A tyrosine on a β-strand of the crossover junction endodeoxyribonuclease RusA marked this site, among aliphatic side chains, basic residues and a rim of acidic ones. The starting design, a 77-residue minibinder, met that surface with its second and third helices. All structures and binding outcomes here came from prediction rather than measurement.

Target: MVITIPGKPVGKARPRFRRAGFKVITYTPPENKKYEKEVARIYKQSIGVLYTDIPLRVRILAKFPIPESWSKKNKEKALKGEIKPNKKPDLDNIAKIILDGLNGVAYTDDKQVTSLEIEKVYSDEPCVVVYIAEDE

Starting binder: QEAREFEREYRRLLRDRRKRRRAMRYYRQFRRNRRFLRRYFRKGKKSGNYGDFRREYRWFRQEFRRTRRAFERLARQ

Computed backbone of the complex, before any changes:
């Protein structure tokens, strides 16, 4: 199964804190919840299979926008993969928000993800490409 | 050529009740991977040196081979 999440890569942020009387409540930032719901929506619209109780291989390609201020030479190097995205969000945070968005729609439990590969690249079409298959 | 051989093996596996469900799952993965490879092959005529194209093409080529191997292992059981 392959889906594409449009737009520049988003990473899971740290939980936010809110006081409720004398208690501290942690919650997911609204921006992150919105992105997770968008991941789920795209997976459902692609007629994505819900995999129950089988091991899964997940691959994530995070395509970053090339800064418009860069020289033509550096933009070409970035497109060729000779310059890598050395910037936020971190790969682990990108994986976390994608996998959280897929939970309950692609798999019932994230323990099913037995292999995960994630890479950053520059691209003239920023997006996140997600591949999911049985880990045979 | 390779697709025809795969199709023939798939039909043989469908006759085995123990293997049918896995054969159907692998067949769907194979067809999806092949469809994406064809799309990236067409795209590659324009952007063959682009890093994102090379990564995605490598992925789908690897997944195509993995699904083929899984099918062959199933057939040998």
């Amino acid at each position: 199964m392959v889906i594409t999440i449009p737009g520049k890569p988003v990473g899971k942020a740290r939980p936010r804190f809110r006081r409720a009387g004398f208690k501290v409540i942690t919650y997911t930032p609204p921006e992150n919840k919105k992105y997770e719901k968008e991941v789920a929506r795209i997976y459902k619209q692609s007629i994505g299979v819900l995999y129950t109780d089988i091991p899964l291989r997940v691959r994530i390609l995070a395509k970053f926008p090339i800064p418009e201020s860069w020289s033509k030479k550096n933009k070409e190097k970035a497109l060729k993969g000779e310059i890598k995205p050395n910037k936020k969000p971190d790969l682990d945070n990108i994986a976390k928000i994608i996998l959280d968005g897929l939970n309950g729609v692609a798999y019932t439990d994230d323990k099913q993800v037995t292999s995960l590969e994630i890479e950053k690249v520059y691209s003239d079409e920023p997006c996140v490409v997600v591949y999911i298959a049985e880990d045979e | 050529q390779e697709a025809r051989e795969f199709e023939r093996e798939y039909r043989r596996l469908l006759r085995d009740r123990r293997k049918r469900r896995r054969a159907m799952r692998y067949y769907r993965q194979f067809r999806r991977n092949r469809r994406f490879l064809r799309r990236y092959f067409r795209k590659g005529k324009k952007s063959g040196n682009y890093g994102d194209f090379r990564r995605e093409y490598r992925w789908f080529r690897q997944e195509f081979r993995r699904t083929r191997r899984a099918f062959e292992r199933l057939a040998r059981q």

Each candidate carried mutations in the parent sequence, meaning the best binder up to that point.

R to E at position 25 with Q to Y at position 62 appeared to impair predicted binding severely. Binder R25 had formed a salt bridge with target E134, and binder Q62 a hydrogen bond with target R59. The candidate could not be placed reliably, so repulsion between the new glutamate and target E134 was only a plausible cause.

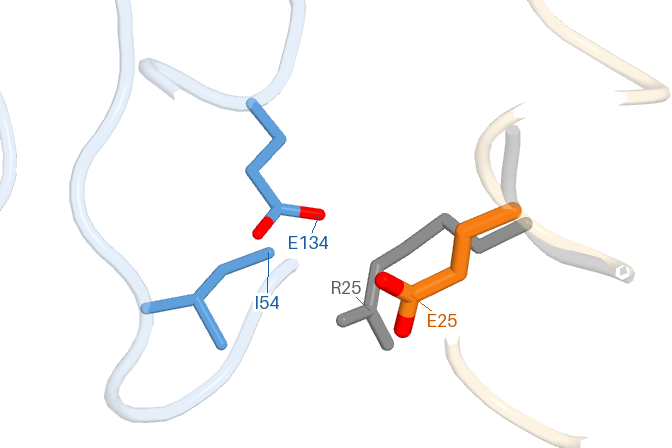
R to E at position 25, overlaid on the parent pose, with the old side chain gray, the new one orange and target I54 and E134 blue. Here and below, any dashes link polar atoms that lie close in one sampled model; only those that persist from model to model count as bonds in the text.

The candidate with N to I at position 33 and R to F at position 54 was predicted to bind less avidly than the parent sequence. The old side chains had hydrogen-bonded to target Y131 and the backbone of target K80, respectively. Neither hydrophobic replacement could do that, though no dependable pose showed what they did instead.

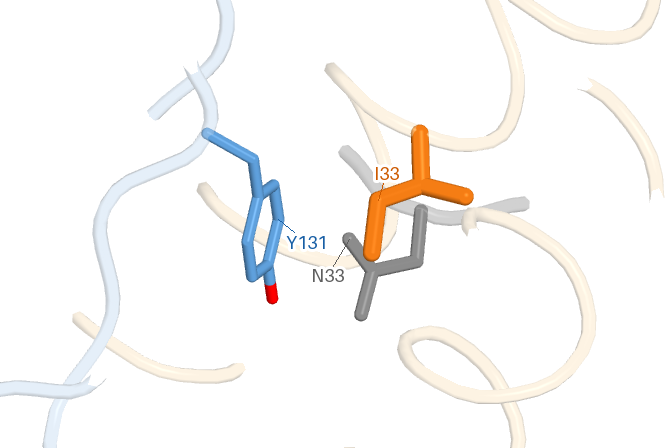
N to I at position 33, beside target Y131.

Our model suggested that K to R at position 43 with E to K at position 56 greatly hindered recognition. The binding mode became uncertain. Arginine kept the charge that had paired with target E125, whereas lysine reversed that of binder E56, which had rested on target L61 and paired with target K63. The reversal was the likelier culprit, but was not isolated.

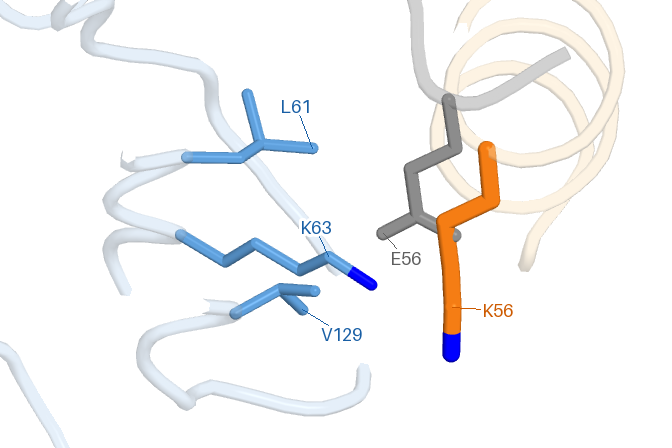
E to K at position 56, with target L61, K63 and V129.

For R to I at position 25 with N to W at position 49, the computed outcome was strongly negative for binding. Isoleucine could not keep the salt bridge to target E134, and tryptophan added bulk to a binder loop that had only grazed target L79 and K80. No trustworthy complex emerged to distinguish these effects.

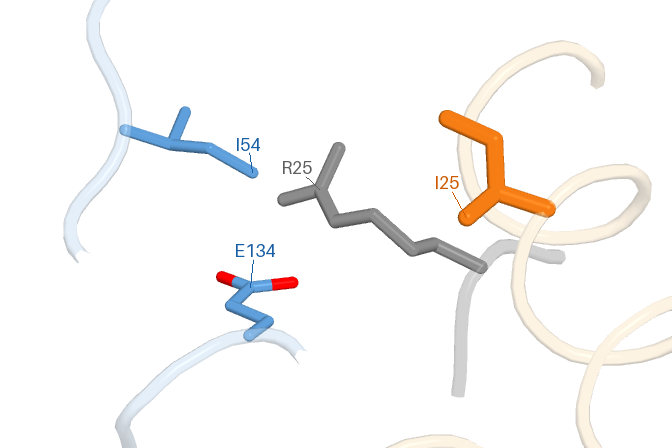
R to I at position 25, with target I54 and E134.

E to D at position 56 with Q to V at position 62 appeared to weaken modelled binding. Aspartate had less reach toward target L61 and K63, and valine had no polar group for target R59. Either could have mattered, but the pose was unresolved.

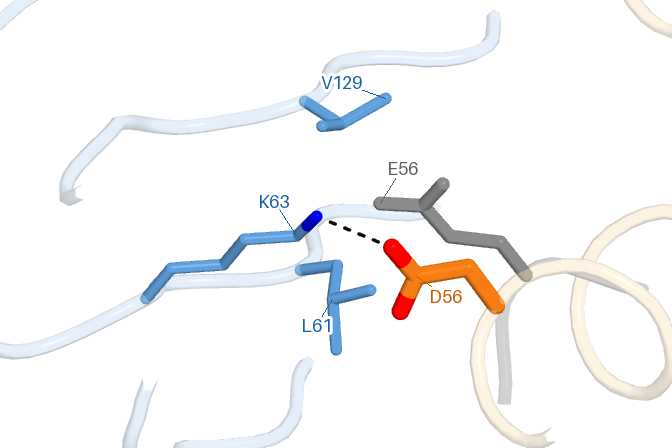
E to D at position 56, with target L61, K63 and V129.

The candidate with G to Y at position 51 and D to K at position 52 was expected to bind more avidly than the parent sequence. At the start of the third helix, tyrosine traded glycine's backbone hydrogen bond to target L79 for packing against target K80. Binder D52 had bonded to target K63 and S123, but sat near the like charge of target D124. Lysine instead formed salt bridges with target D124 and E125, probably a better match for that acidic loop. Both mutations were carried forward, their separate shares unknown.

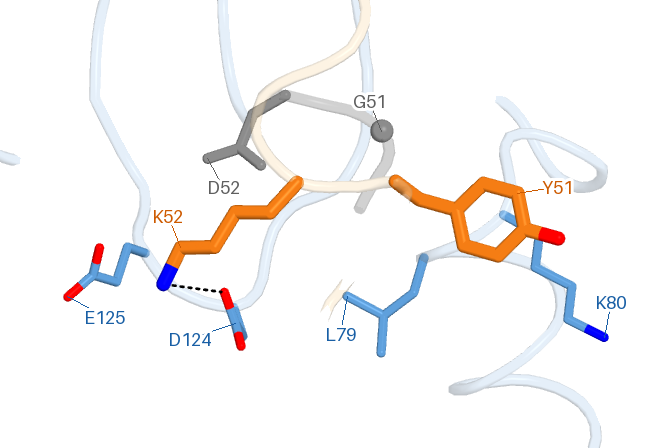
G to Y at position 51 and D to K at position 52, with the old binder overlaid on the new pose near target L79, K80, D124 and E125.

Modelling suggested that Y to H at position 40 sharply hindered recognition. This second-helix tyrosine had only brushed target V2, T4 and V129, and histidine held no lasting contact. Other interactions shifted, and binder Q29 lost its hydrogen bond to target E136. The larger ring may have helped seat the helix, since its direct contacts hardly explained such a drop.

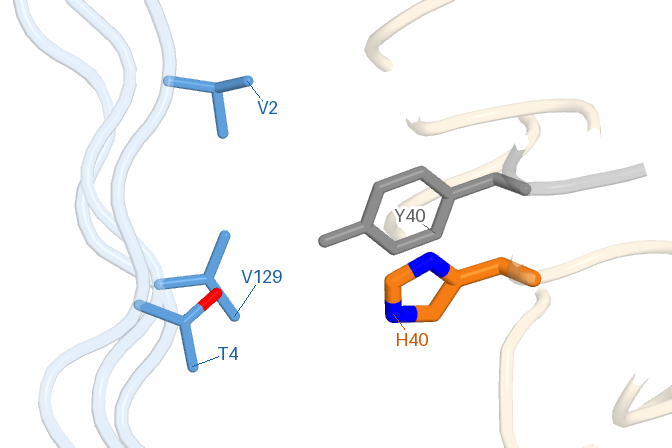
Y to H at position 40, with target V2, T4 and V129.

R to M at position 28 was computed to be positive for binding, and joined the parent sequence. Neither side chain engaged the target steadily from this second-helix position, and elsewhere contacts with target K63 and E119 were lost. The interface did not explain the gain.

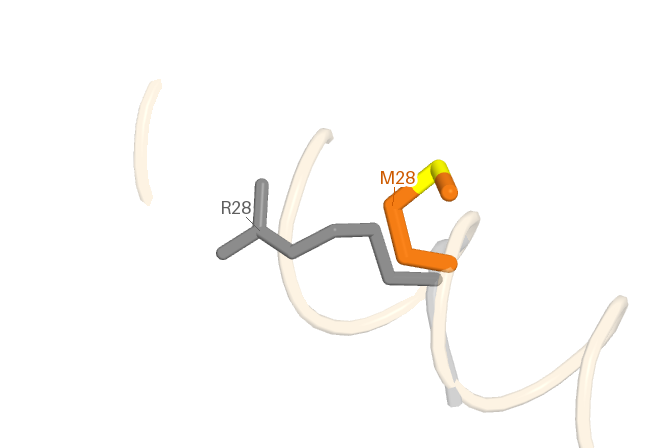
R to M at position 28, with no target residue near enough to draw.

N to R at position 49 appeared to impair predicted binding. Where asparagine had skimmed target L79, arginine packed against it and formed a salt bridge with target E76. Binder Y51 also gained contacts with both. The richer interface gave no reason for the setback.

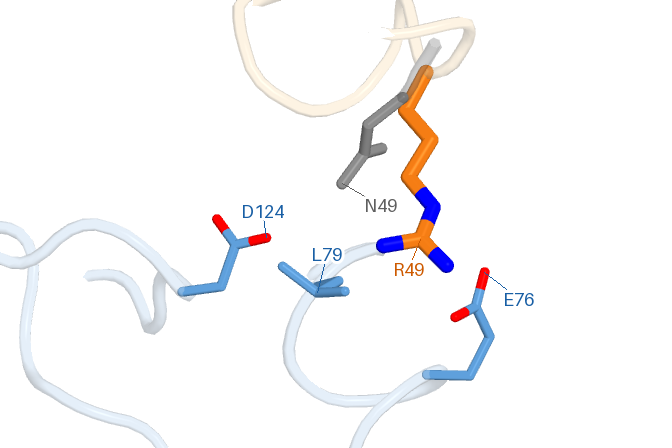
N to R at position 49, with target E76, L79 and D124.

With R to I at position 55 and E to D at position 56, the candidate was predicted to bind far less avidly than the parent sequence. Isoleucine stayed on target L61 but gave up target V121 and the salt bridge to target E119. Aspartate still paired with target K63 but no longer reached target L61, and binder W59 came away from target V129 and Y131. Looser packing across the strands was a reasonable explanation.

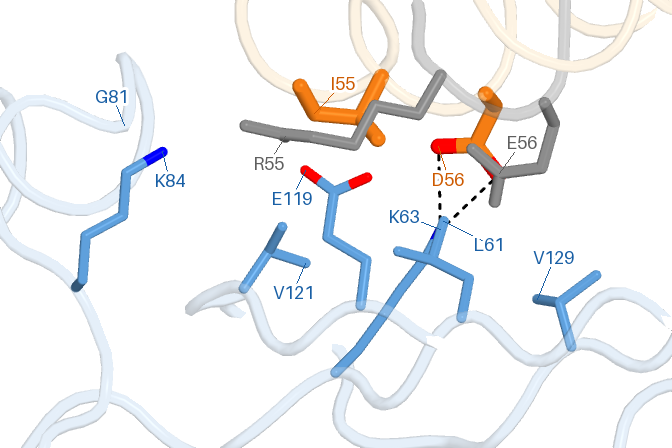
R to I at position 55 and E to D at position 56, with target L61, K63, E119 and V121.

Our model suggested that F to H at position 36 with N to R at position 49 greatly hindered recognition. Phenylalanine had covered target M1 and V2, while the more polar histidine touched only V2. Arginine again paired with target E76. Because arginine alone had cost less, the lost hydrophobic cover probably added to the damage.

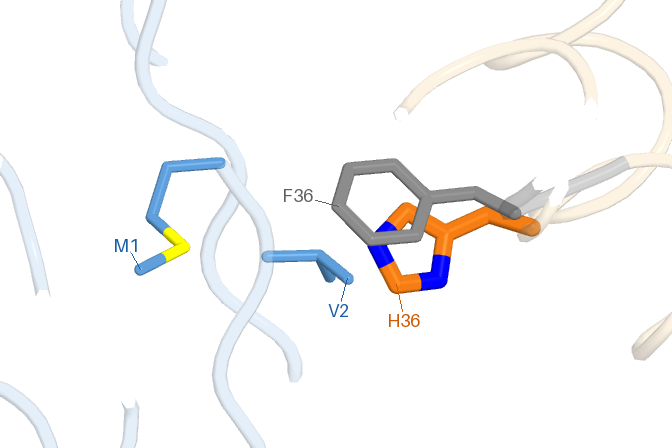
F to H at position 36, with target M1 and V2.

For Q to S at position 29 with E to R at position 63, the computed outcome was strongly negative. The short serine lost glutamine's contacts with target A133, E134 and E136. Binder E63 had bridged target R57 and R59 and hydrogen-bonded to target Y131, whereas arginine turned to target E134 and E136, presumably repelled by the basic pair.

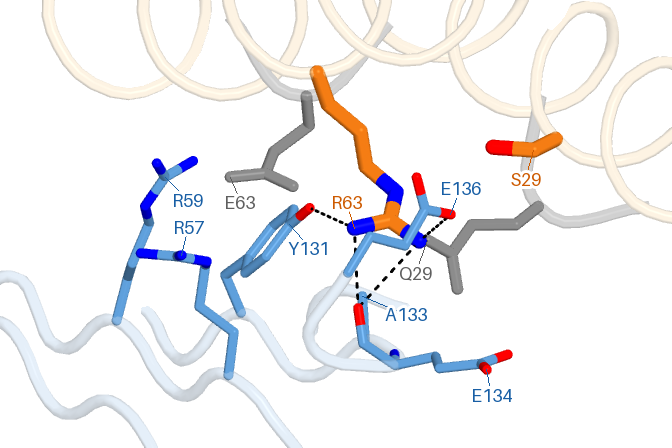
Q to S at position 29 and E to R at position 63, with target R57, R59, Y131, A133, E134 and E136.

N to R at position 49 with R to I at position 55 appeared to improve predicted binding, and both were kept. Binder R49 and Y51 engaged target E76 and L79, as they had with the arginine alone. Isoleucine packed against target L61 and E119, giving up a salt bridge but removing a positive charge near target K84. Since the arginine alone had been unfavorable, isoleucine made the difference in this background, perhaps by easing that repulsion while binder E56 still covered target L61.

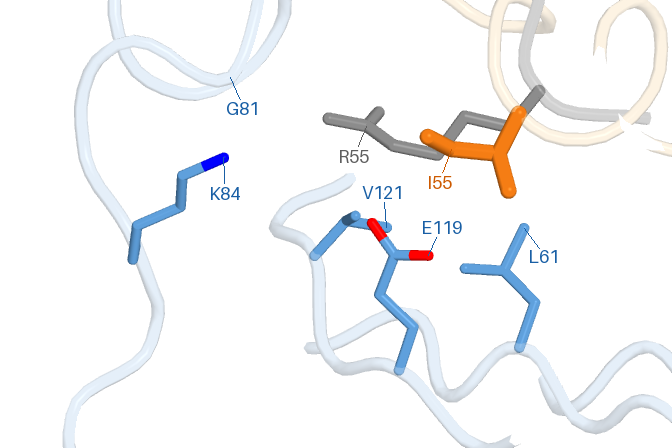
R to I at position 55, with target L61, K84, E119 and V121.

The candidate with F to A at position 60 and A to L at position 70 was expected to bind less avidly than the new parent sequence. Removing the ring ended its packing against target V2 and Y131, while leucine merely touched target E136 as alanine had. Bulk at the acidic edge apparently did not replace a central hydrophobic contact.

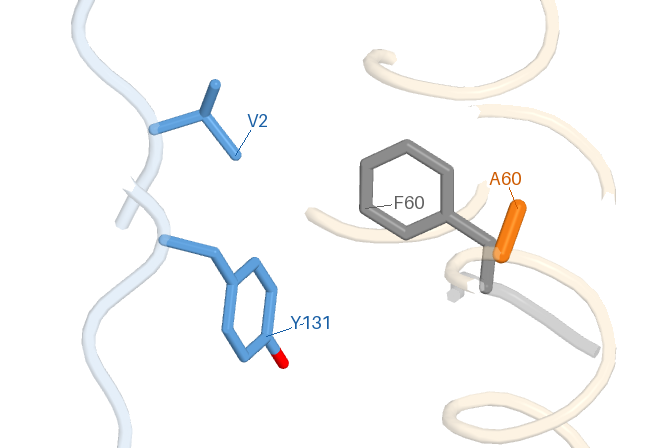
F to A at position 60, with target V2 and Y131.

Modelling suggested that E to D at position 56, on its own, severely hindered recognition. The salt bridge to target K63 survived, but packing against target L61 disappeared, and binder N33 lost its hold on target Y131. With charge unchanged, glutamate's extra methylene seemed to be what mattered.

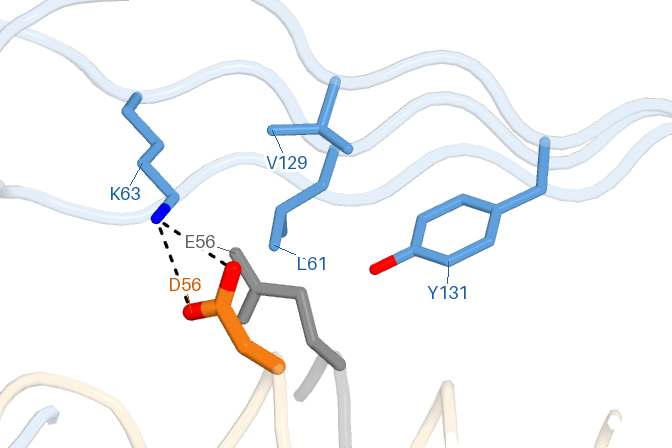
E to D at position 56, with target L61, K63, V129 and Y131.

Q to E at position 29 was computed to be negative for binding. Glutamate hydrogen-bonded to target Y131 but left target A133, E134 and E136. Unlike the amide, its carboxylate could not donate hydrogen bonds, and its charge probably suited that acidic stretch poorly.

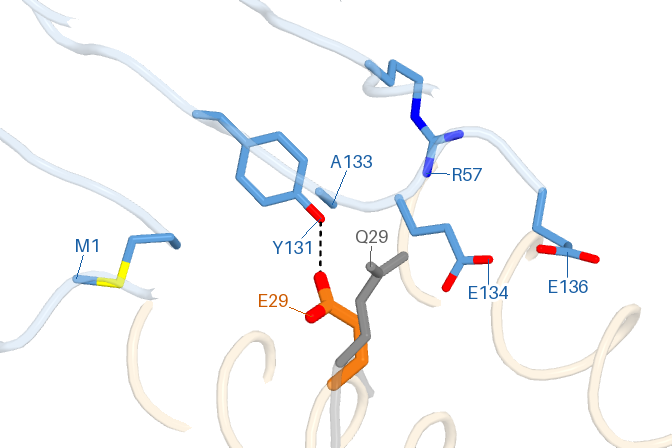
Q to E at position 29, with target Y131, A133, E134 and E136.

Q to E at position 29 with R to A at position 66 appeared to impair modelled binding severely. Binder R66 had lain against target R57 despite their like charges. The drop exceeded that for glutamate alone, hinting that the long side chain was useful, although no reliable pose confirmed why.

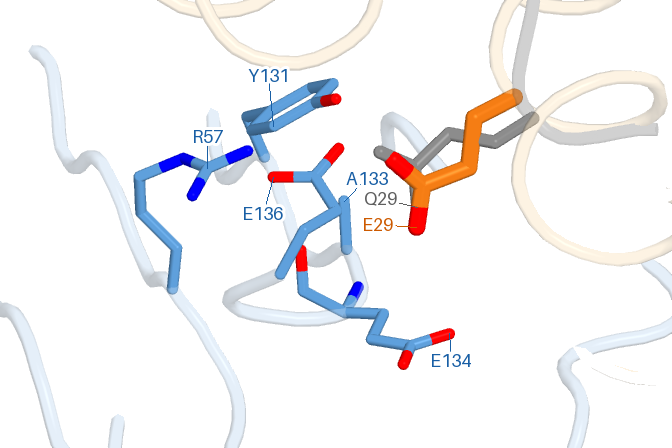
Q to E at position 29, overlaid on the parent pose near target R57, Y131, A133, E134 and E136.

The candidate with Y to L at position 40 and E to D at position 56 was predicted to bind far less avidly than the parent sequence. Leucine lost tyrosine's light touch on the target, and aspartate again held target K63 without reaching target L61. Aspartate alone had been very costly, so leucine's share remained unclear.

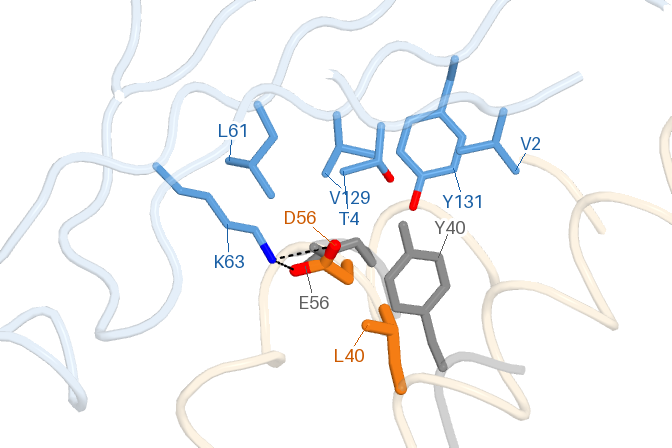
Y to L at position 40 and E to D at position 56, with target V2, T4, L61, K63, V129 and Y131.

The best design combined binder M28, R49, Y51, K52 and I55. It had a confidently modelled interface and was predicted to bind far better than the start.

Final binder: QEAREFEREYRRLLRDRRKRRRAMRYYMQFRRNRRFLRRYFRKGKKSGRYYKFRIEYRWFRQEFRRTRRAFERLARQ

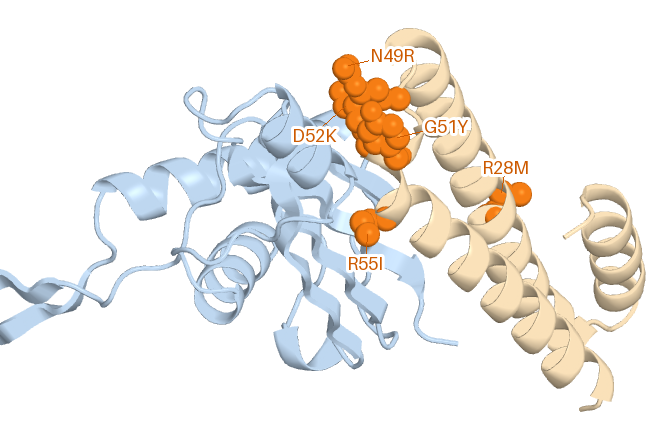
The final complex, with the target pale blue, the binder pale orange and side chains differing from the start as orange spheres.

Overall, the predictions favored hydrophobic cover over the target's strands, with matched charges around it. Binder F36, W59 and F60 supplied aromatic rings for the surface around target V2, L61 and Y131, and tyrosine was preferred to histidine at binder position 40. Position 56 called for glutamate, long enough to reach both target L61 and K63, and position 29 for glutamine's neutral amide. Binder E63 suited target R57 and R59, binder R25 suited target E134, and binder N33 suited target Y131, though these were changed only in pairs.

Toward the target's rim, the favored binder residues were Y51 together with K52, and R49 only alongside I55. Binder M28 helped for no visible reason. The predictions argued against shortening binder E56, shrinking the interface aromatics, reversing paired charges or placing an acid near target E134 and E136, and they showed that an added salt bridge alone was no assurance of a gain.